# Designing a nanobody against a bacterial DNA polymerase beta domain protein region

Target, a bacterial DNA polymerase beta domain protein region: MSVETRRLIAAITPILQRNRVVSAALFGSVARGEARPDSDLDLLVEFAPDVDLLDAAGLKLELEERLGRPVDLVSRRSLKPRLAPNILADCVPIL

Starting nanobody, with both chains numbered sequentially: QVQLQESGGGLVQAGGSLRLSCVASGRTLFHRLMVWFRQAPGKERKFVAAILTKSTEDAESVKGRFTISRDNAKNTVHLQMNSLKPEDTAVYYCHSKELFSREEYWGKGTQVTVSS

A model of the two together, with the target as the first chain:
């Protein structure tokens, strides 16, 4: 894992924890080590059962403000079950 | 306790513009997610746009046409609505949500009517 990726994880982990995130993983170009500095950050997350859509939107916005780059926040529940194993195999767990 | 008051609604021709305002009284809006919702007659209330501090999220149906912004000095959130369509006709509600909390507040709404 690159130094840049470790710094990214350290920056976002406190935000994820206080937003009731149960688990999280990087995926996409950042997870593959192929990202440019302006690349979107792709996160796969699992929320606590009582988190609503506005809390999820607030998390996305908080991450974007902290990082100064676009964030794609994907809930595990929004993945189709047939595709989940392939995405999980490529993910880098962070929480 | 927070009270939210919307203003700026009205009747406008299609293609026109309106600017809605939502003024909060009581606590400051700092660290609160501020949201605009709208409700057309006979429909459920739908998300329009949200802002935290600077970053925004827009519903796909309004992307590129509506802009949410905030003025923390005036404790006010705005919705600039451009290129209005008859489908944008609705009561628009300001909503304040404390992240990590069930604490939330709603305004009374302001009517926007877009004629063909």
């Amino acid at each position: 894992m690159s130094v840049e990726t470790r710094r990214l994880i350290a920056a976002i982990t406190p935000i994820l924890q206080r937003n009731r995130v149960v688990s999280a993983a990087l995926f996409g170009s950042v997870a593959r080590g192929e990202a440019r500095p302006d690349s979107d950050l792709d996160l796969l997350v699992e929320f606590a059962p009582d988190v609503d859509l506005l809390d999820a939107a607030g998390l996305k916005l908080e991450l974007e403000e902290r990082l100064g780059r676009p964030v794609d926040l994907v809930s595990r529940r929004s993945l189709k079950p047939r595709l989940a194993p392939n995405i999980l195999a490529d993910c880098v767990p962070i929480l | 306790q927070v009270q939210l008051q919307e203003s700026g609604g009205g009747l406008v021709q299609a293609g026109g513009s309106l600017r809605l305002s939502c003024v909060a009284s009581g606590r400051t809006l700092f660290h609160r997610l501020m949201v605009w919702f709208r409700q057309a007659p006979g429909k459920e209330r739908k998300f329009v746009a949200a802002i935290l501090t600077k970053s925004t999220e827009d519903a796909e149906s309004v992307k590129g046409r509506f802009t949410i912004s905030r003025d923390n000095a005036k404790n006010t959130v705005h919705l600039q609505m451009n290129s209005l369509k008859p489908e944008d006709t609705a009561v628009y509600y300001c909503h304040s949500k404390e992240l990590f909390s069930r604490e939330e507040y709603w305004g009374k709404g302001t009517q926007v009517t877009v004629s063909s």

All structures here are predictions, and every outcome is computed from them rather than measured.

## CDR2 and the target helix

Round 1 tries Thr53→Ile + Ser55→Thr, which ranks lower than the starting design, the first incumbent. Both original residues hydrogen-bond to target Glu65 through the backbone; Thr53 adds another hydrogen bond, and Ser55 rests against target Leu61 and Glu65. The variant has no reliable pose. Losing the Thr53 hydroxyl or crowding position 55 could be responsible.

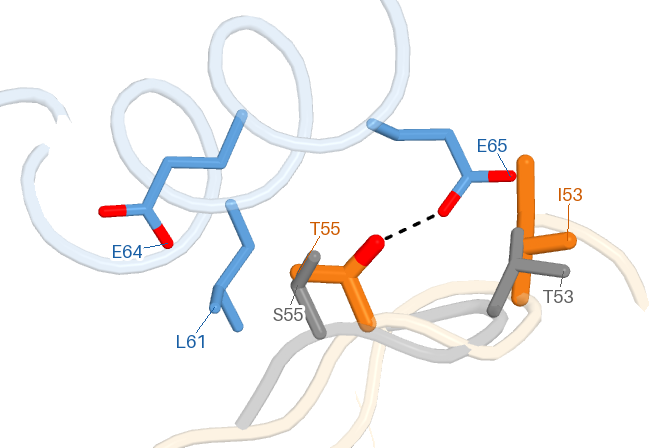
Thr53→Ile + Ser55→Thr near target Leu61, Glu64 and Glu65, with old side chains gray, new ones orange and target residues blue. Each close-up shows one of several predicted models, with close polar atoms joined by dashes; the text follows the consensus of the predictions, so the two can differ.

In round 2, Ala50→Phe ranks lower. The alanine only grazes target Leu61, and with phenylalanine the complex is no longer predicted with confidence. A light contact need not mean a vacant pocket: there may be too little room for a ring.

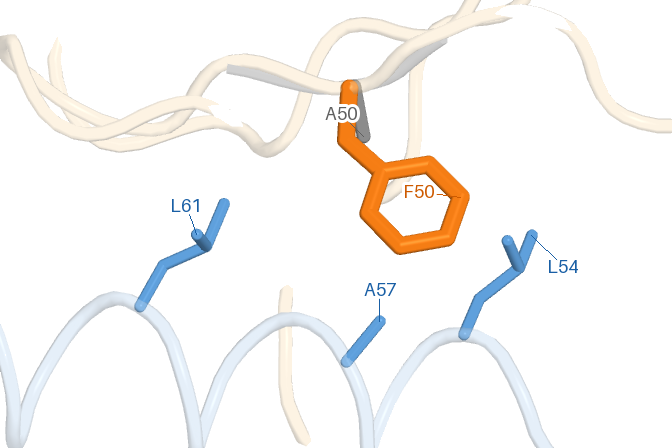
Ala50→Phe beside target Leu54, Ala57 and Leu61.

## CDR3 and its neighboring loops

Round 3 makes Lys97→Asn and ranks far lower. The lysine forms salt bridges with target Asp52 and Asp55 while lying against target Leu54. Asparagine is shorter and neutral, and no dependable pose emerges. This single edit suggests that the acidic pair needs a long, positively charged partner.

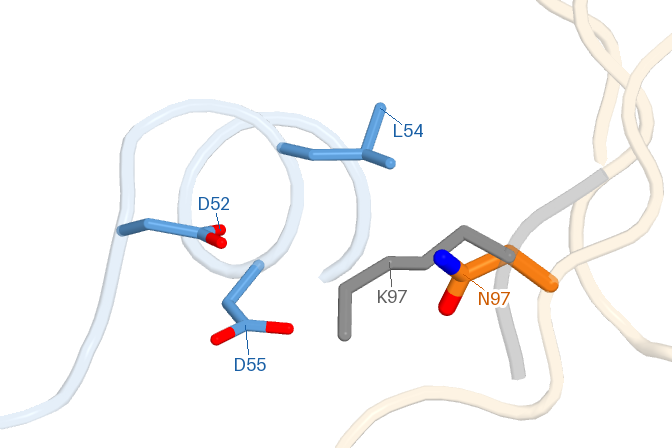
Lys97→Asn with target Asp52, Leu54 and Asp55.

Thr53→Tyr + Phe100→Val, in round 4, ranks lower. A large ring replaces the threonine bonded to target Glu65, while a small branched side chain replaces the ring lying against target Arg18 and Asn19. The binder's placement becomes uncertain, and either edit could be the cause.

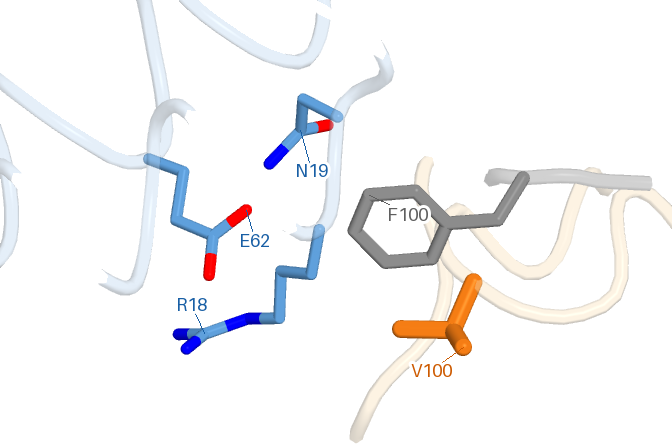
Phe100→Val near target Arg18, Asn19 and Glu62.

Round 5 pairs Ala50→Leu + Phe100→Leu and ranks far lower, without a credible pose. Leucine keeps position 100 hydrophobic but removes the flat face that meets target Arg18 and Asn19. Position 50 again grows beside target Leu61, so crowding is plausible, as in round 2.

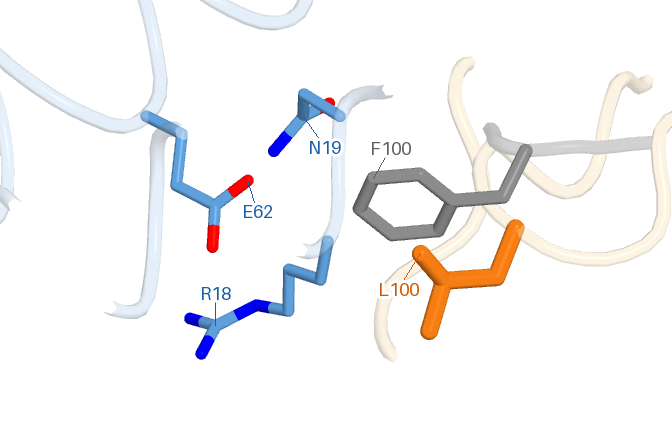
Phe100→Leu alongside target Arg18, Asn19 and Glu62.

With Thr53→Leu + Glu57→Ile + Leu99→Tyr + Phe100→Ser, round 6 ranks far lower. The edits remove the Thr53 hydroxyl near target Glu65, the charge that pairs Glu57 with target Lys60, and the Phe100 ring. They also enlarge the residue resting on target Gly58. The pose is unresolved, and the costs cannot be separated.

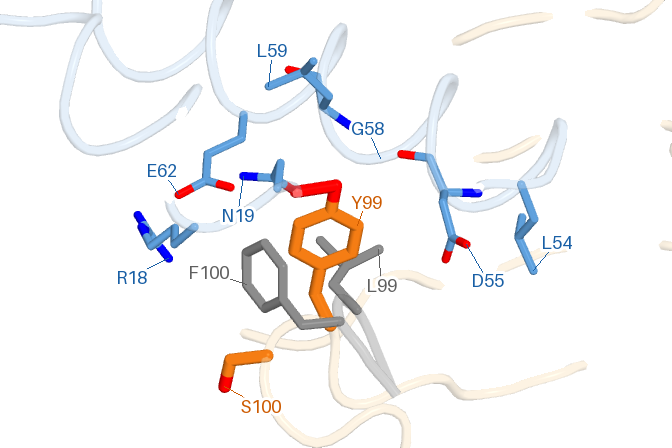
Leu99→Tyr + Phe100→Ser among target Arg18, Asn19, Asp55, Gly58 and Glu62.

Round 7, Leu52→Gly + His95→Val + Lys97→Ser + Phe100→Asp, also ranks far lower and yields no trustworthy complex. Glycine removes the side chain covering target Leu61, Glu62 and Glu65, whereas His95 only brushes target Leu54. Serine gives up the charge at 97, a loss that was damaging by itself in round 3.

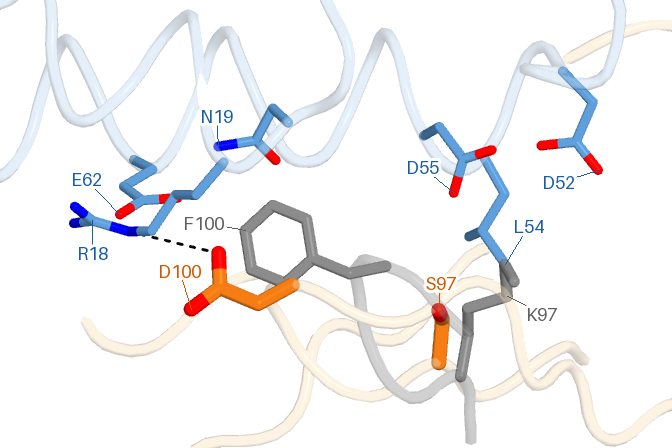
Lys97→Ser + Phe100→Asp with target Arg18, Asn19, Asp52, Leu54 and Asp55.

## CDR1 and the surface around target Leu54

Leu33→Tyr + Thr56→Ala + Leu99→Glu + Phe100→Arg ranks far lower in round 8. In the incumbent, Leu33 lies against target Leu54 and Gly58, Leu99 also covers that glycine, and Thr56 just reaches target Leu61. A bulky ring or an acid may fit poorly on this close, nonpolar surface. With no reliable pose, little can be said about Arg100.

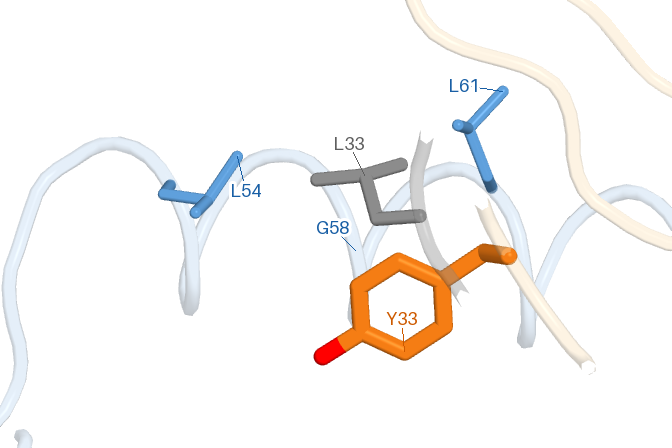
Leu33→Tyr facing target Leu54, Gly58 and Leu61.

Round 9 combines Leu33→Phe + Thr53→Ser + Thr56→Asp + Phe100→Asp and ranks far lower. Serine keeps a hydroxyl available for target Glu65, yet the binder finds no settled position. Another ring over target Leu54 and Gly58 could be at fault, as could two more acids near an already acidic surface.

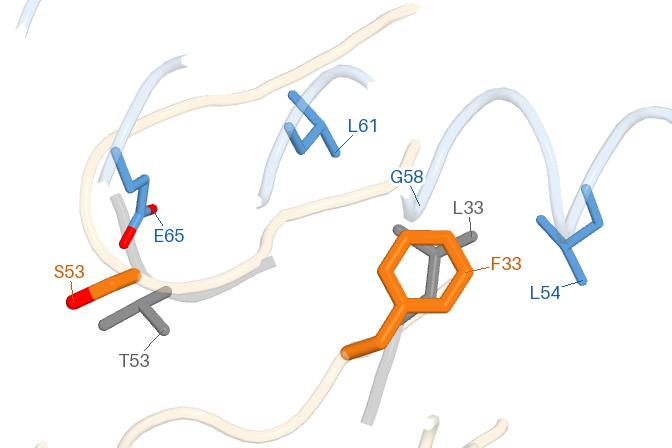
Leu33→Phe + Thr53→Ser with target Leu54, Gly58, Leu61 and Glu65.

## The charged contacts of CDR2 and CDR3

In round 10, Phe100→Thr ranks higher and becomes the incumbent. Contact with target Arg18 and Asn19 gives way to a backbone hydrogen bond with target Arg20. Binder Arg102, already paired with target Asp50, gains a salt bridge to target Asp55 and settles against target Arg20 despite their like charges. The benefit may come from CDR3 seating differently. Earlier small residues at 100 all came with other edits, so threonine need not be unique.

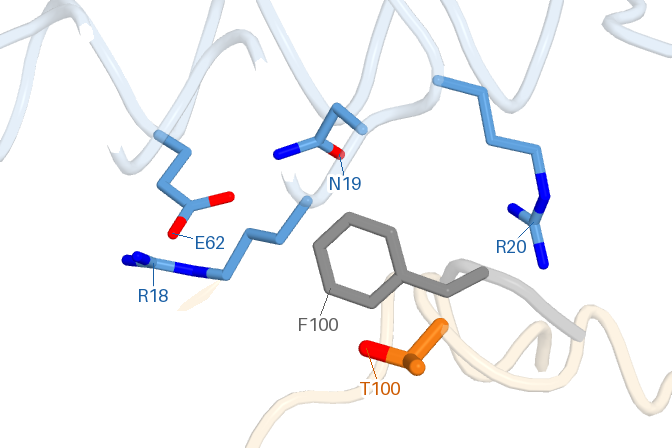
Phe100→Thr near target Arg18, Asn19, Arg20 and Glu62.

Round 11 adds Ser55→Arg + Lys97→Arg, ranks far higher, and is carried forward. Arg55 keeps the backbone bond to target Glu65, trades contact with target Leu61 for Glu64, and reaches the backbone of target Gly68 with a new hydrogen bond. Arg97 preserves both salt bridges and the contact with target Leu54. Binder Glu57 also meets target Leu61, while binder Lys54 loses its packing against target Glu65. The new contacts point toward Arg55, but neither edit is tested alone.

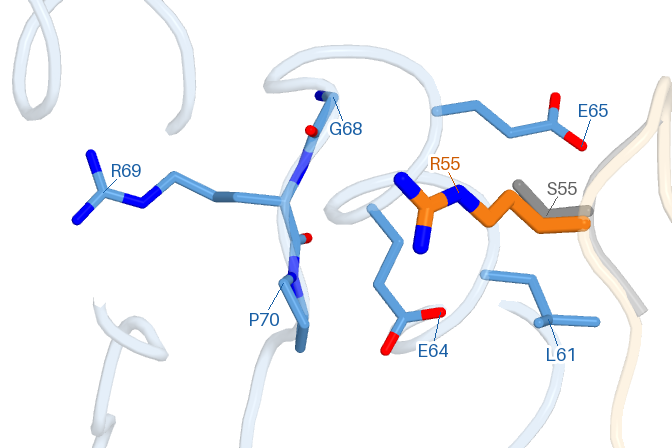
Ser55→Arg with target Leu61, Glu64, Glu65 and Gly68.

Glu57→Ile + Arg97→His + Thr100→Trp + Arg102→Tyr ranks far lower in round 12, and the binder adopts a different pose. His97 scarcely reaches target Leu53, and Ile57 moves to target Leu54 and Ala57. Trp100 lies against target Phe47, Asp52, Leu53, Ser75 and Arg77, and Tyr102 against target Ser78 and Lys80. This new packing apparently cannot replace the salt bridges lost at 57, 97 and 102.

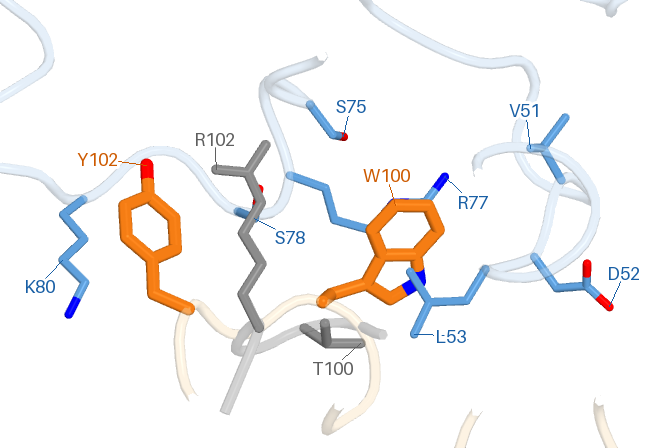
Thr100→Trp + Arg102→Tyr near target Asp52, Leu53, Ser75, Arg77, Ser78 and Lys80, with the old binder laid onto the new pose.

Round 13 tries Leu52→Arg + Thr100→Pro and ranks far lower. Arg52 keeps the leucine's neighbors and even adds a salt bridge to target Glu65. Pro100, however, loses the backbone bond to target Arg20, and binder Arg102 no longer rests on that residue. Proline is rigid and lacks an amide hydrogen, so it may distort the loop; placing a charge over target Leu61 may cost something too.

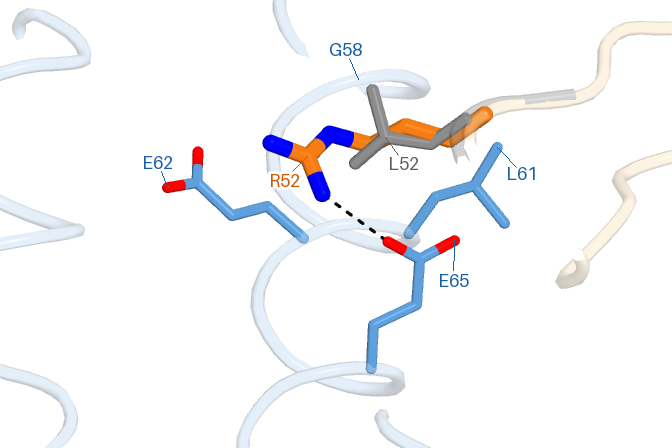
Leu52→Arg beside target Leu61, Glu62 and Glu65.

For round 14, Arg97→Val + Arg102→Ile ranks far lower, with no convincing pose. Between them, the arginines pair with target Asp50, Asp52 and Asp55, and Arg102 also bonds to the backbone of target Asp50. Neither hydrophobic side chain can do this, which probably leaves the acidic patch without partners.

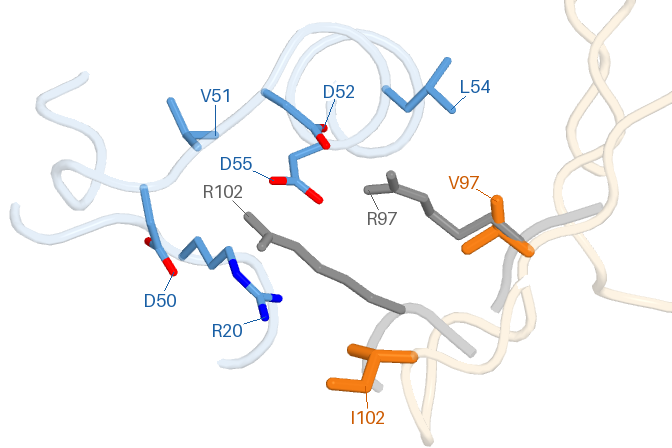
Arg97→Val + Arg102→Ile near target Arg20, Asp50, Asp52 and Asp55, with the variant laid onto the incumbent's pose.

## Along the helix from target Ala57 to Glu65

Round 15, Leu33→Phe + Thr53→Lys + Arg55→Phe + Thr56→Ile, ranks far lower and cannot be placed with confidence. Phenylalanine lacks the donors of arginine, which bonds to target Gly68 from position 55. Lysine might seem to suit target Glu65, but it is much longer than the threonine it replaces. The ring at 33 is again a suspect.

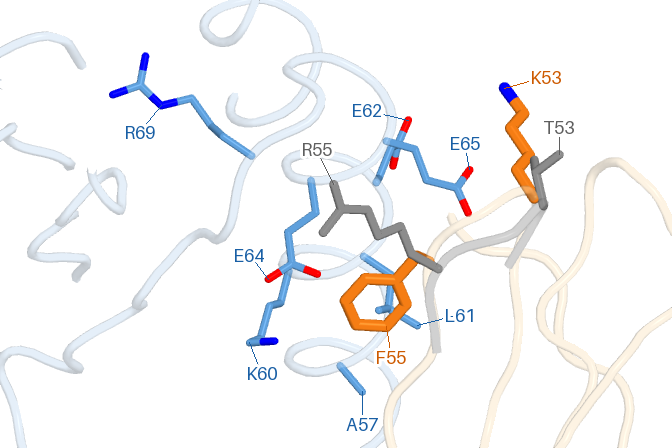
Thr53→Lys + Arg55→Phe near target Leu61, Glu64 and Glu65, with the variant laid onto the incumbent's pose.

Leu52→Tyr + Thr56→Asp ranks lower in round 16. Tyr52 still covers target Leu61, Glu62 and Glu65, and Asp56, like the threonine, only skims target Leu61. Binder Lys54 regains packing against target Glu65, but Arg55 loses its bond to target Gly68. The ring or the added acid may nudge CDR2 out of position.

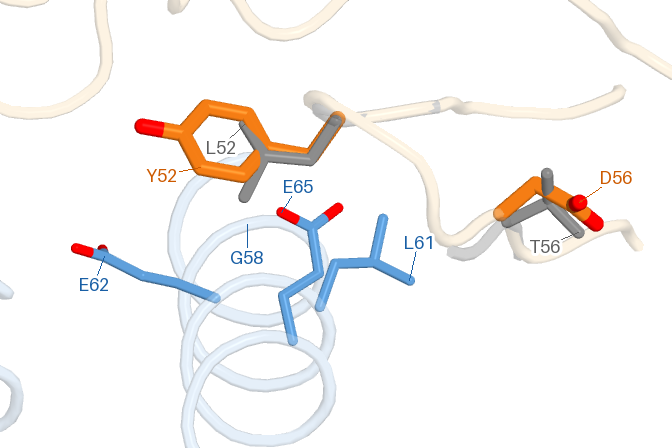
Leu52→Tyr + Thr56→Asp with target Gly58, Leu61, Glu62 and Glu65.

In round 17, Leu52→Trp + Arg55→Ser ranks far lower. Tryptophan touches the same target residues as leucine, so its size brings no new partners. Ser55 meets only target Leu61, losing the bonds to target Glu65 and Gly68, and binder Glu57 stops packing against target Lys60. Serine did bond to target Glu65 in the starting design, which hints that the large ring displaces the loop.

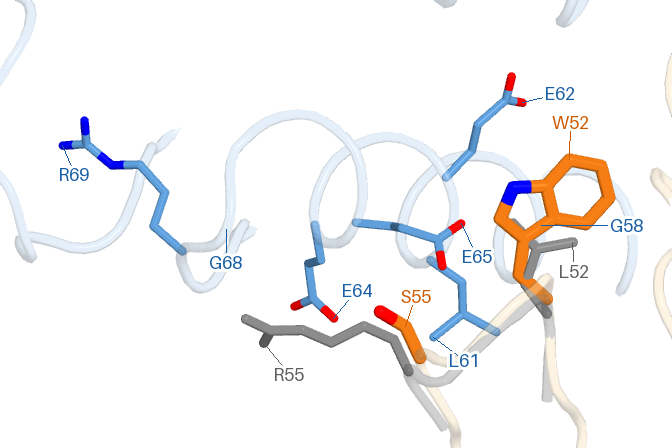
Leu52→Trp + Arg55→Ser near target Leu61, Glu62, Glu64, Glu65 and Gly68.

Round 18 makes Ala50→Trp + Leu52→Ile + Glu57→Thr + Arg97→Met and ranks far lower, leaving the pose undetermined. The edits add bulk and alter branching beside target Leu61, and remove the charges facing target Lys60, Asp52 and Asp55. Enlarging 50 and neutralizing 97 have each hurt alone, so either could contribute.

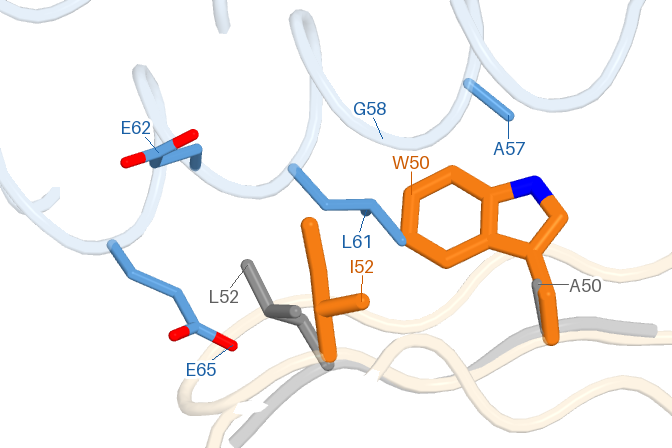
Ala50→Trp + Leu52→Ile near target Ala57, Leu61, Glu62 and Glu65, with the variant laid onto the incumbent's pose.

With His31→Asp + Lys54→Ser + Glu57→Leu + Thr100→Arg, round 19 ranks higher and replaces the incumbent. Arg100 gives up the backbone bond to target Arg20 for a salt bridge with target Glu62 and a hydrogen bond to target Asn19, while lying against the like-charged target Arg18. Leu57 exchanges the salt bridge to target Lys60 and contact with target Leu61 for packing on target Ala57 and Lys60. Ser54 keeps the backbone bond to target Glu65, Arg55 now also rests on target Gly68, and position 31 makes no lasting contact before or after. No edit can be credited alone, though Arg100's success in this company suggests that round 8 suffered from its other edits.

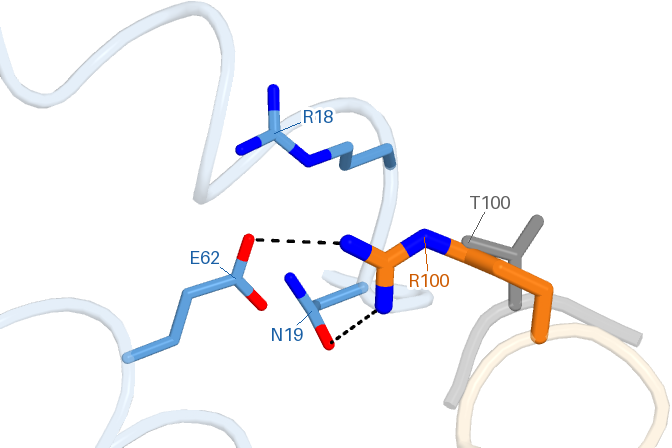
Thr100→Arg with target Arg18, Asn19 and Glu62.

## The whole interface

The round 19 design is the best overall, ranking far higher than the start with a confidently predicted interface. Its net edits are His31→Asp + Lys54→Ser + Ser55→Arg + Glu57→Leu + Lys97→Arg + Phe100→Arg.

Final sequence: QVQLQESGGGLVQAGGSLRLSCVASGRTLFDRLMVWFRQAPGKERKFVAAILTSRTLDAESVKGRFTISRDNAKNTVHLQMNSLKPEDTAVYYCHSRELRSREEYWGKGTQVTVSS

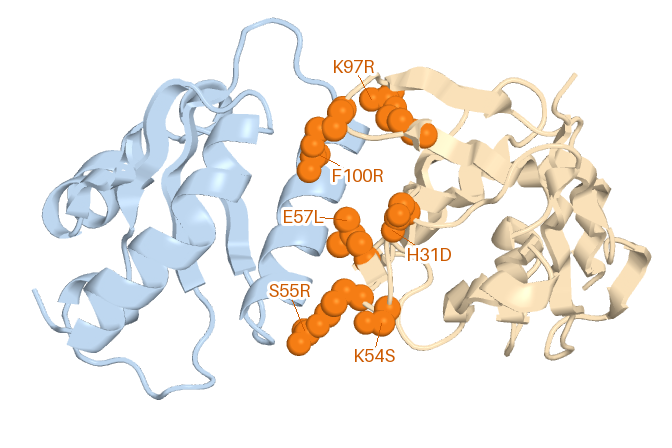
The final complex, with the target pale blue, the binder pale orange and side chains that differ from the start as orange spheres.

The predictions favor long, positive side chains facing target Asp50, Asp52 and Asp55: lysine or arginine at binder position 97, and arginine at 102. The evidence is clearest at 97. Position 100 accepts threonine or an arginine that reaches target Asn19 and Glu62.

Beside these charges, the modelled interface relies on hydrophobic packing. Binder Leu33, Val35 and Phe37 gather around target Leu54, and binder Phe47 meets target Leu53. Binder Leu99 covers target Gly58, and binder Leu52 covers target Leu61 and Glu62. Leucine also serves at 57, where the salt bridge appears dispensable.

At the helix end, the favored designs keep the backbone bonds from binder positions 53 to 55 to target Glu65, with threonine at 53 and an arginine at 55 reaching target Gly68.

The predictions argue against neutralizing 97 or enlarging Ala50. They also disfavor rings at 33 or 52, replacements for Thr53 and proline at 100, although these were tried only alongside other edits.